# Nanobody design against the Sphingomonadales twin-arginine translocation pathway signal protein

Target sequence: MQDIIDTPVNRRGLLGAGIFGGLALAAGGTSVAAPLIPAPRLRPEVRQRALAAMSRHIGRIKHRDLIGICDFDDPSATPRFHLLDVASGKVDSLLVAHGRGSDPAHTGWLKRFSNEVGSAASSSGAFVTAEEYYGNHGRSRRIDGLDPTNSNARSRAVVIHGAWYAERQMIAQHGKLGRSEGCFAFGSSDLAQVMARLGPGRLIYADKVDRA

Starting nanobody, numbered sequentially along the chain: EVQLVESGGRLVRTGGSLRLSCAASGYTGSVLYEGWFRQAPGKEREVVAAIDVADGITWYADSVKGRFTISRDNAKNTVYLQMNSLKPEDTAVYYCARLVRRRRPGGGYGHKEYWGQGTQVTVSS

A model of the two together, with the target as the first chain:
Amino acid sequence: MQDIIDTPVNRRGLLGAGIFGGLALAAGGTSVAAPLIPAPRLRPEVRQRALAAMSRHIGRIKHRDLIGICDFDDPSATPRFHLLDVASGKVDSLLVAHGRGSDPAHTGWLKRFSNEVGSAASSSGAFVTAEEYYGNHGRSRRIDGLDPTNSNARSRAVVIHGAWYAERQMIAQHGKLGRSEGCFAFGSSDLAQVMARLGPGRLIYADKVDRA
Amino acid sequence: EVQLVESGGRLVRTGGSLRLSCAASGYTGSVLYEGWFRQAPGKEREVVAAIDVADGITWYADSVKGRFTISRDNAKNTVYLQMNSLKPEDTAVYYCARLVRRRRPGGGYGHKEYWGQGTQVTVSS
């Protein structure tokens, strides 16, 4: 059986722009004027669960100063992937796509998690970031699941990668992002930040915490 | 083995129109996305248009939005790019590509990109 190779080991310095890898040119125009609606914030309940996950998995986390926190109770059109600086409490929030198995009707809202192989769903729980590689989506980072809810992350090839369907243009055109197969997919400028700051040995925590 | 074959590239004048076709043969899994990419000499390959095969949602680069249209004929396993109001800046080799979900030998699923060989589009002043 032919295997899908997501790690071309002998990249020849080719451009690395896969079919659905990000355009390298994100004009990073800085002036995102605050909209009439306040910018999304990291909810205290999700933050508390992420910090608890750090404590539970302290032996697997090498760098504790920055946490990636994905609040899947927000829709894909909302910056819901938070980079939390633990010492200062500062948060930078980014758009991130979810898996099509979590949102089969493509509503833009994650409906469920799954750890099952073949589900194409996002998984909840704690992950630790691992090695960087170049794959079908360009520059990518492997992640390992630390909880029973996401223990198949590596075997399912759930990774951090770039995707055109996670660009802000999707929101302008469709009111939602496209969907991954369970990976954390970012637009190209956001991916650059994530890859630079969430190097190996760092916690990502993903959850959906119902609002009362 | 999946093979993608582009056709339709040629020399056209500014303001002209052209339709590219990409016929696929061989079938090895679920197609997730199809797209058209282009690469001009000395530049990086860039995405031009793409379509989510399951729900038909499309994406276009800003430089081509309103001028180009991607479409799919499921029965013919063919994706098209209709190119109107062509400009000299559209001169490039155009590639079709598809992202396919495939079963792995050890269990689980992965992705595979398939690319055509490219077809040259030249837009003269």

All structures and binding effects described here are computed predictions, not measurements.

## 1. What does Y33V do to binding?

This variant is predicted to bind far worse. The binder's Tyr33, in CDR1, rests against target Phe20, Trp164 and Tyr165 and hydrogen-bonds to Arg100 and the Arg179 backbone. With valine, no reliable binding arrangement emerges, probably because its short side chain can neither reach across the aromatic patch nor form those bonds.

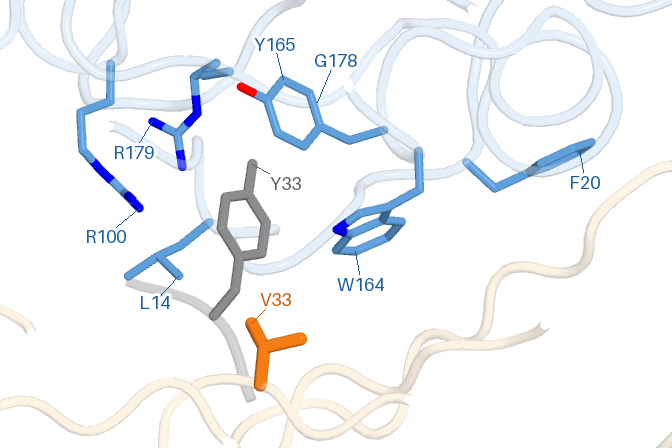
Y33V near target Phe20, Trp164 and Tyr165, with the old side chain gray, the new one orange and target residues blue. In every panel, a dashed line is a polar contact in that particular model; the text goes by what most predictions agree on, which may be fewer bonds.

## 2. How does H111L fare?

The replacement is predicted to be neutral and is not kept. In CDR3, leucine trades histidine's contact with target Glu181 for Met1 and His137. The backbone hydrogen bond to target Asn136 survives, which may explain the tolerance.

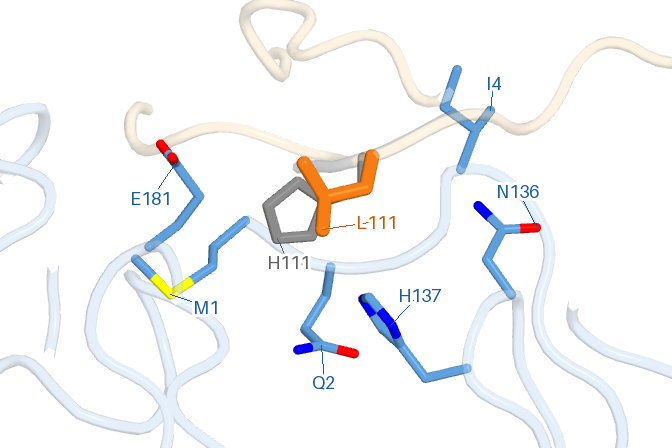
H111L beside target Met1, Asn136, His137 and Glu181.

## 3. What follows from R102H and P105R?

The variant comes out level in the prediction, so the starting design remains the baseline. The binder shifts, but neither CDR3 position makes a lasting contact with the target before or after.

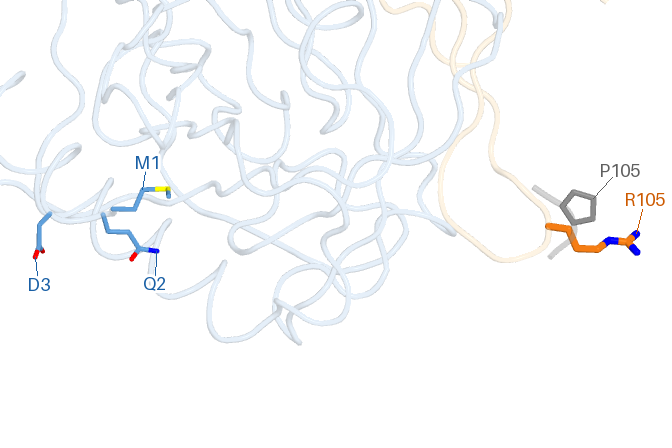
P105R near target Met1, Gln2 and Asp3.

## 4. What is the effect of Y33H?

It is predicted to boost binding and becomes the baseline. Histidine keeps a ring against target Phe20, Trp164 and Tyr165 but lacks tyrosine's hydrogen bonds. The binder also moves, and its Asp52 loses a salt bridge to target Arg179. These losses do not explain the gain, though the contrast with valine suggests that a ring matters and a compact one fits better.

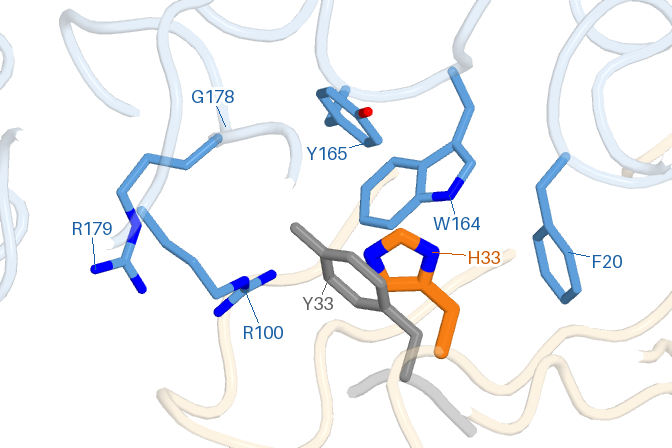
Y33H among target Phe20, Arg100, Trp164 and Tyr165.

## 5. How do D55Q and A97F compare with the baseline?

The pair comes out behind in the prediction. The binder's Asp55, in CDR2, hydrogen-bonds to target His106 and forms a salt bridge with Arg179, while Ala97 in CDR3 touches target Ile19. The variant cannot be placed with confidence. Either glutamine's lack of charge or phenylalanine's bulk could be responsible.

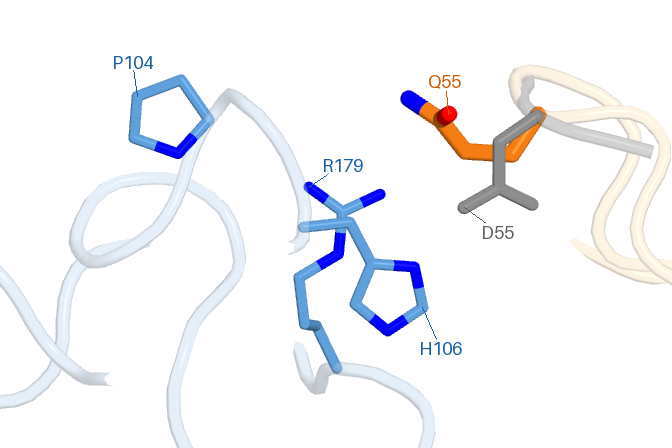
D55Q beside target His106 and Arg179.

## 6. What happens with L32R and G110N?

Together they are predicted to diminish binding. In CDR1, Arg32 turns leucine's contact with target Glu181 into a salt bridge, but brings its positive charge close to target Arg100. The binder's His111 also loses its hydrogen bond to that glutamate, and Asn110 in CDR3 gives up glycine's faint contact with the target's N-terminus. Repulsion may outweigh the new bridge, though neither replacement is tested alone.

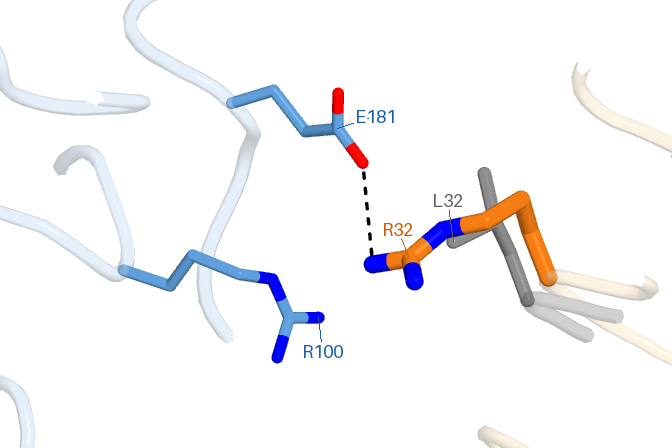
L32R with target Arg100 and Glu181.

## 7. Where do R104M and E113D leave the design?

Predicted binding is about the same, and the baseline stands. In CDR3, Arg104 touches target Ile4 and hydrogen-bonds to the Ser155 backbone, whereas methionine only grazes Gln2. Shortening the binder's Glu113 exchanges packing against target Ile19 for a slight touch on Asn136, and the bond from binder His111 to target Glu181 disappears. These contacts seem dispensable here.

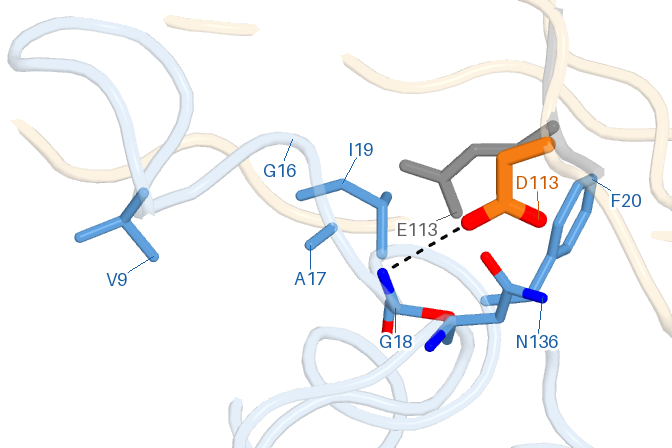
E113D near target Ile19 and Asn136.

## 8. What comes of pairing D52S with R104F?

The pair is predicted to be strongly deleterious, yielding no dependable model of the complex. Serine removes the charge that pairs Asp52 in CDR2 with target Arg100, and phenylalanine cannot make the bond from binder Arg104 to the target's Ser155 backbone. Since the previous variant tolerates losing Arg104, suspicion falls on D52S, although the new ring could also interfere.

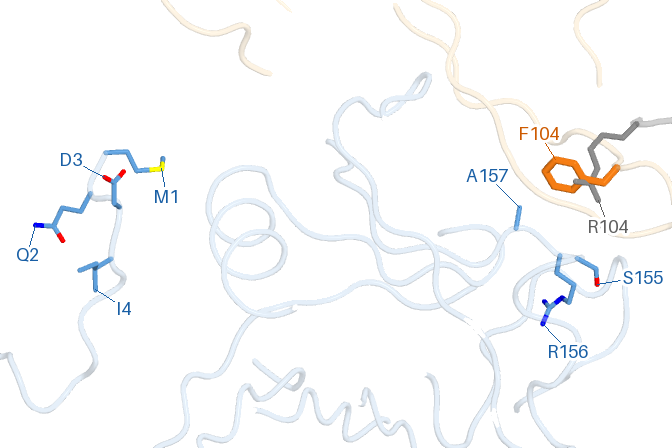
R104F near target Ile4 and Ser155.

## 9. How does the binder respond to D55N and H111Y?

It is predicted to bind much worse and finds no convincing position on the target. Asparagine resembles the binder's Asp55 in shape but cannot form its salt bridge with target Arg179. Tyrosine puts a larger ring where binder His111 hydrogen-bonds to target Gln2 and Glu181. Both variants that neutralize Asp55 fall behind, hinting that its charge matters, but each carries a second replacement.

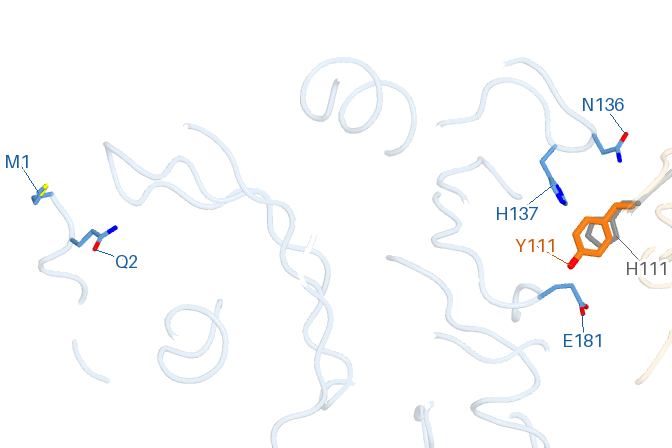
H111Y among target Gln2, Asn136 and Glu181.

## 10. What do R101Y and E113F change?

This variant comes out ahead in the prediction, and both CDR3 replacements are carried forward. Tyr101 lies against target Glu181 in place of arginine's salt bridge, and Phe113 meets target Asn136 where glutamate touched Ile19.

The binder shifts, giving up contacts with target Ile19, Phe20 and Leu23. Its Leu32 now reaches target Arg100, its Tyr109 reaches target Val117, and its Asp52 regains the bridge to target Arg179. The two rings may favor this new seating.

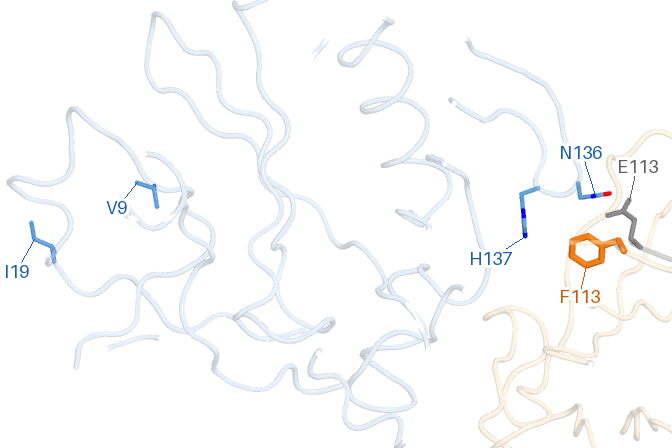
E113F with target Ile19, Asn136 and His137.

## 11. What results from G29K with H111P?

The pair is predicted to be beneficial and joins the baseline. Position 29 in CDR1 has no stable target contact in either form. The binder's Pro111 keeps the backbone hydrogen bond to target Asn136 while shedding histidine's contacts with His137 and Glu181.

Elsewhere, binder Tyr101 gains contact with target Gly118 and a hydrogen bond to the Ala120 backbone. Framework Val47 reaches target Trp164, while binder His33 leaves target Tyr165. Proline may stiffen CDR3 in a useful shape, but its contribution cannot be separated from lysine's.

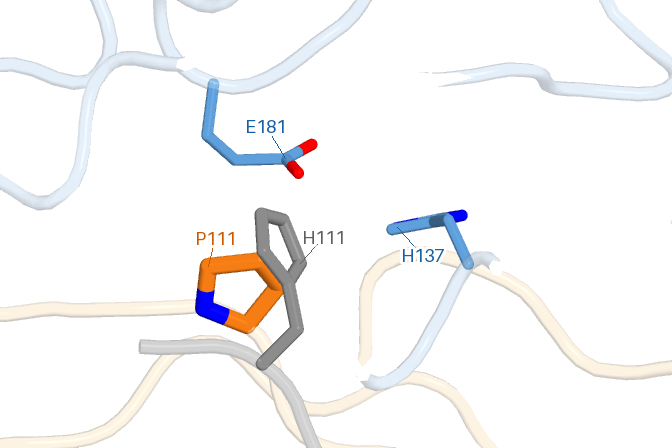
H111P beside target His137 and Glu181.

## 12. What does the reversion Y101R do?

It is predicted to diminish binding sharply. Arginine restores the salt bridge to target Glu181 and bonds to the Gly118 backbone, but loses tyrosine's packing and hydrogen bond at Ala120. The binder's Tyr109 also parts from target Val117. This single replacement shows the value of Tyr101 in this baseline, where the ring's fit apparently outweighs charge pairing.

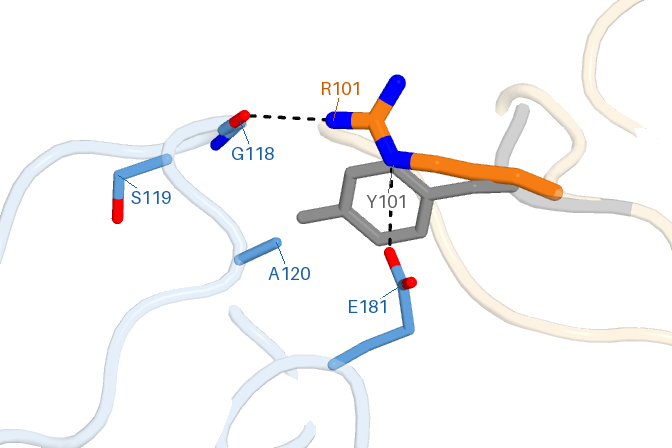
Y101R near target Gly118, Ala120 and Glu181.

## 13. How does G108T affect the interface?

The variant is predicted to bind worse. In CDR3, glycine brushes target Val117 and Ser155, and threonine is similarly marginal against Arg154 and Ser155. However, binder Tyr101 loses its bond to target Ala120. Glycine may permit a loop shape that branched threonine disfavors.

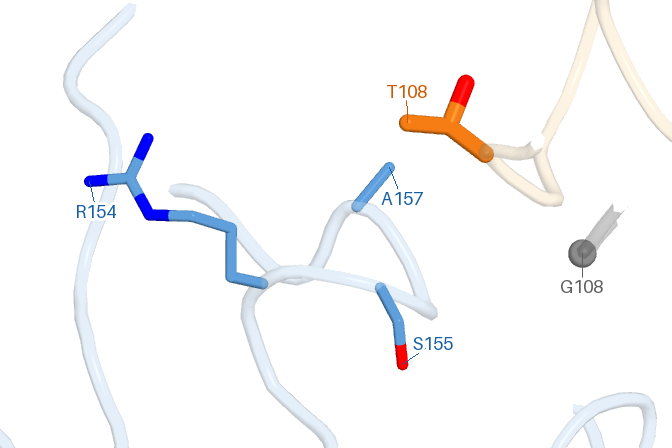
G108T near target Arg154 and Ser155, with the old binder laid onto the new pose.

## 14. What is the outcome of T58Q and L99S?

They are predicted to be neutral and are not adopted. Position 58 in CDR2 bonds to target His174 through its backbone, which glutamine preserves. In CDR3, Ser99 loses only leucine's light touch on target His137. Binder His33 regains target Tyr165 as binder Phe113 loses contact with target Trp164, changes that may offset each other.

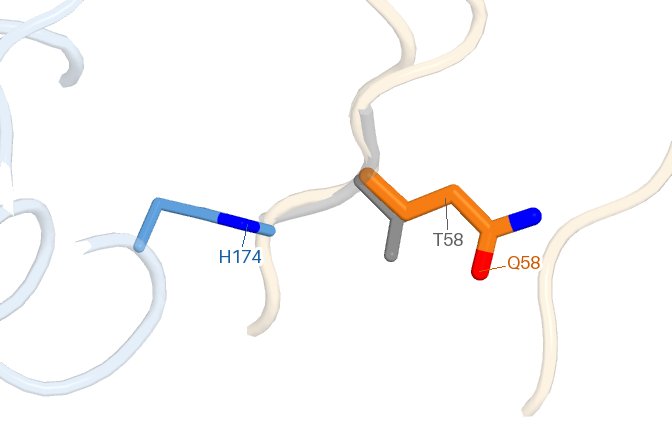
T58Q beside target His174, with the old binder superimposed on the new pose.

## 15. How do A50L and Y101R perform together?

They come out far behind in the prediction, with no trustworthy placement of the binder. Ala50 in CDR2 sits against target Trp164, where leucine might be crowded. Yet Y101R, which removes the ring lying on target Gly118, Ala120 and Glu181, is already very costly alone, so the effect of A50L remains unknown.

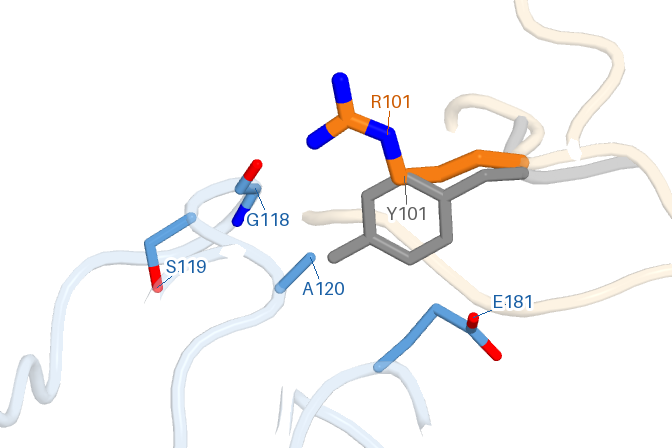
Y101R near target Gly118, Ala120 and Glu181, with the variant laid onto the earlier design's pose.

## 16. What do L32E and Y109D bring?

The variant is predicted to bind far worse, and its position on the target is uncertain. The binder's Leu32 touches target Arg100 and Glu181, while its Tyr109 covers target Val117 and Gly118. The new glutamate may be repelled by target Glu181, and aspartate lacks tyrosine's broad packing surface. Either could account for the loss.

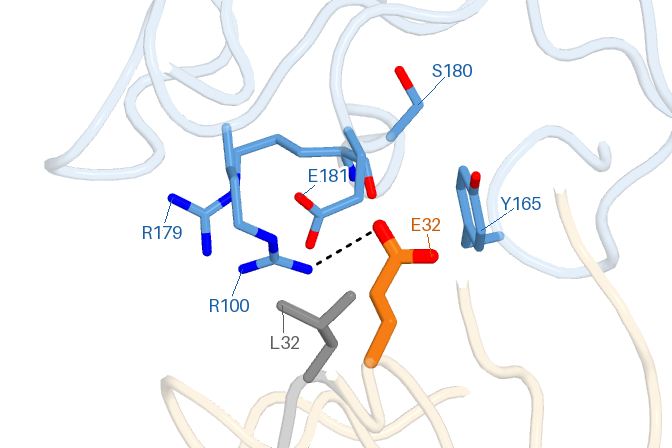
L32E near target Arg100 and Glu181.

## What this target wants from a binder

The best design is variant 11, carrying G29K, Y33H, R101Y, H111P and E113F. It is predicted to bind far better than the start, with moderate confidence in its modelled interface.

Final sequence: EVQLVESGGRLVRTGGSLRLSCAASGYTKSVLHEGWFRQAPGKEREVVAAIDVADGITWYADSVKGRFTISRDNAKNTVYLQMNSLKPEDTAVYYCARLVYRRRPGGGYGPKFYWGQGTQVTVSS

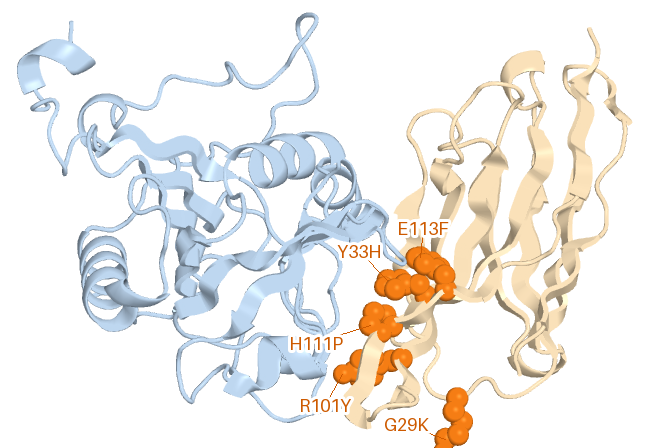
The final complex, with the target pale blue, the binder pale orange and side chains that differ from the start as orange spheres.

The predictions most clearly favor two binder rings: histidine at 33, against target Trp164 and Arg100, and tyrosine at 101, against target Gly118, Ala120 and Glu181. Paired replacements give less direct support to binder Asp52 and Asp55 facing the target's arginines, uncharged Leu32 beside opposite charges, aromatic Tyr109 over target Val117 and Gly118, and Pro111 and Phe113 at target Asn136. The binder's Val47, Ala50 and Trp59 add nonpolar packing around target Trp164.

The predictions disfavor valine at binder position 33, arginine at 101 and threonine in place of Gly108. More tentatively, they argue against neutralizing the two aspartates or placing charge at 32 or 109. A new salt bridge is not enough when it comes at the expense of the surrounding fit.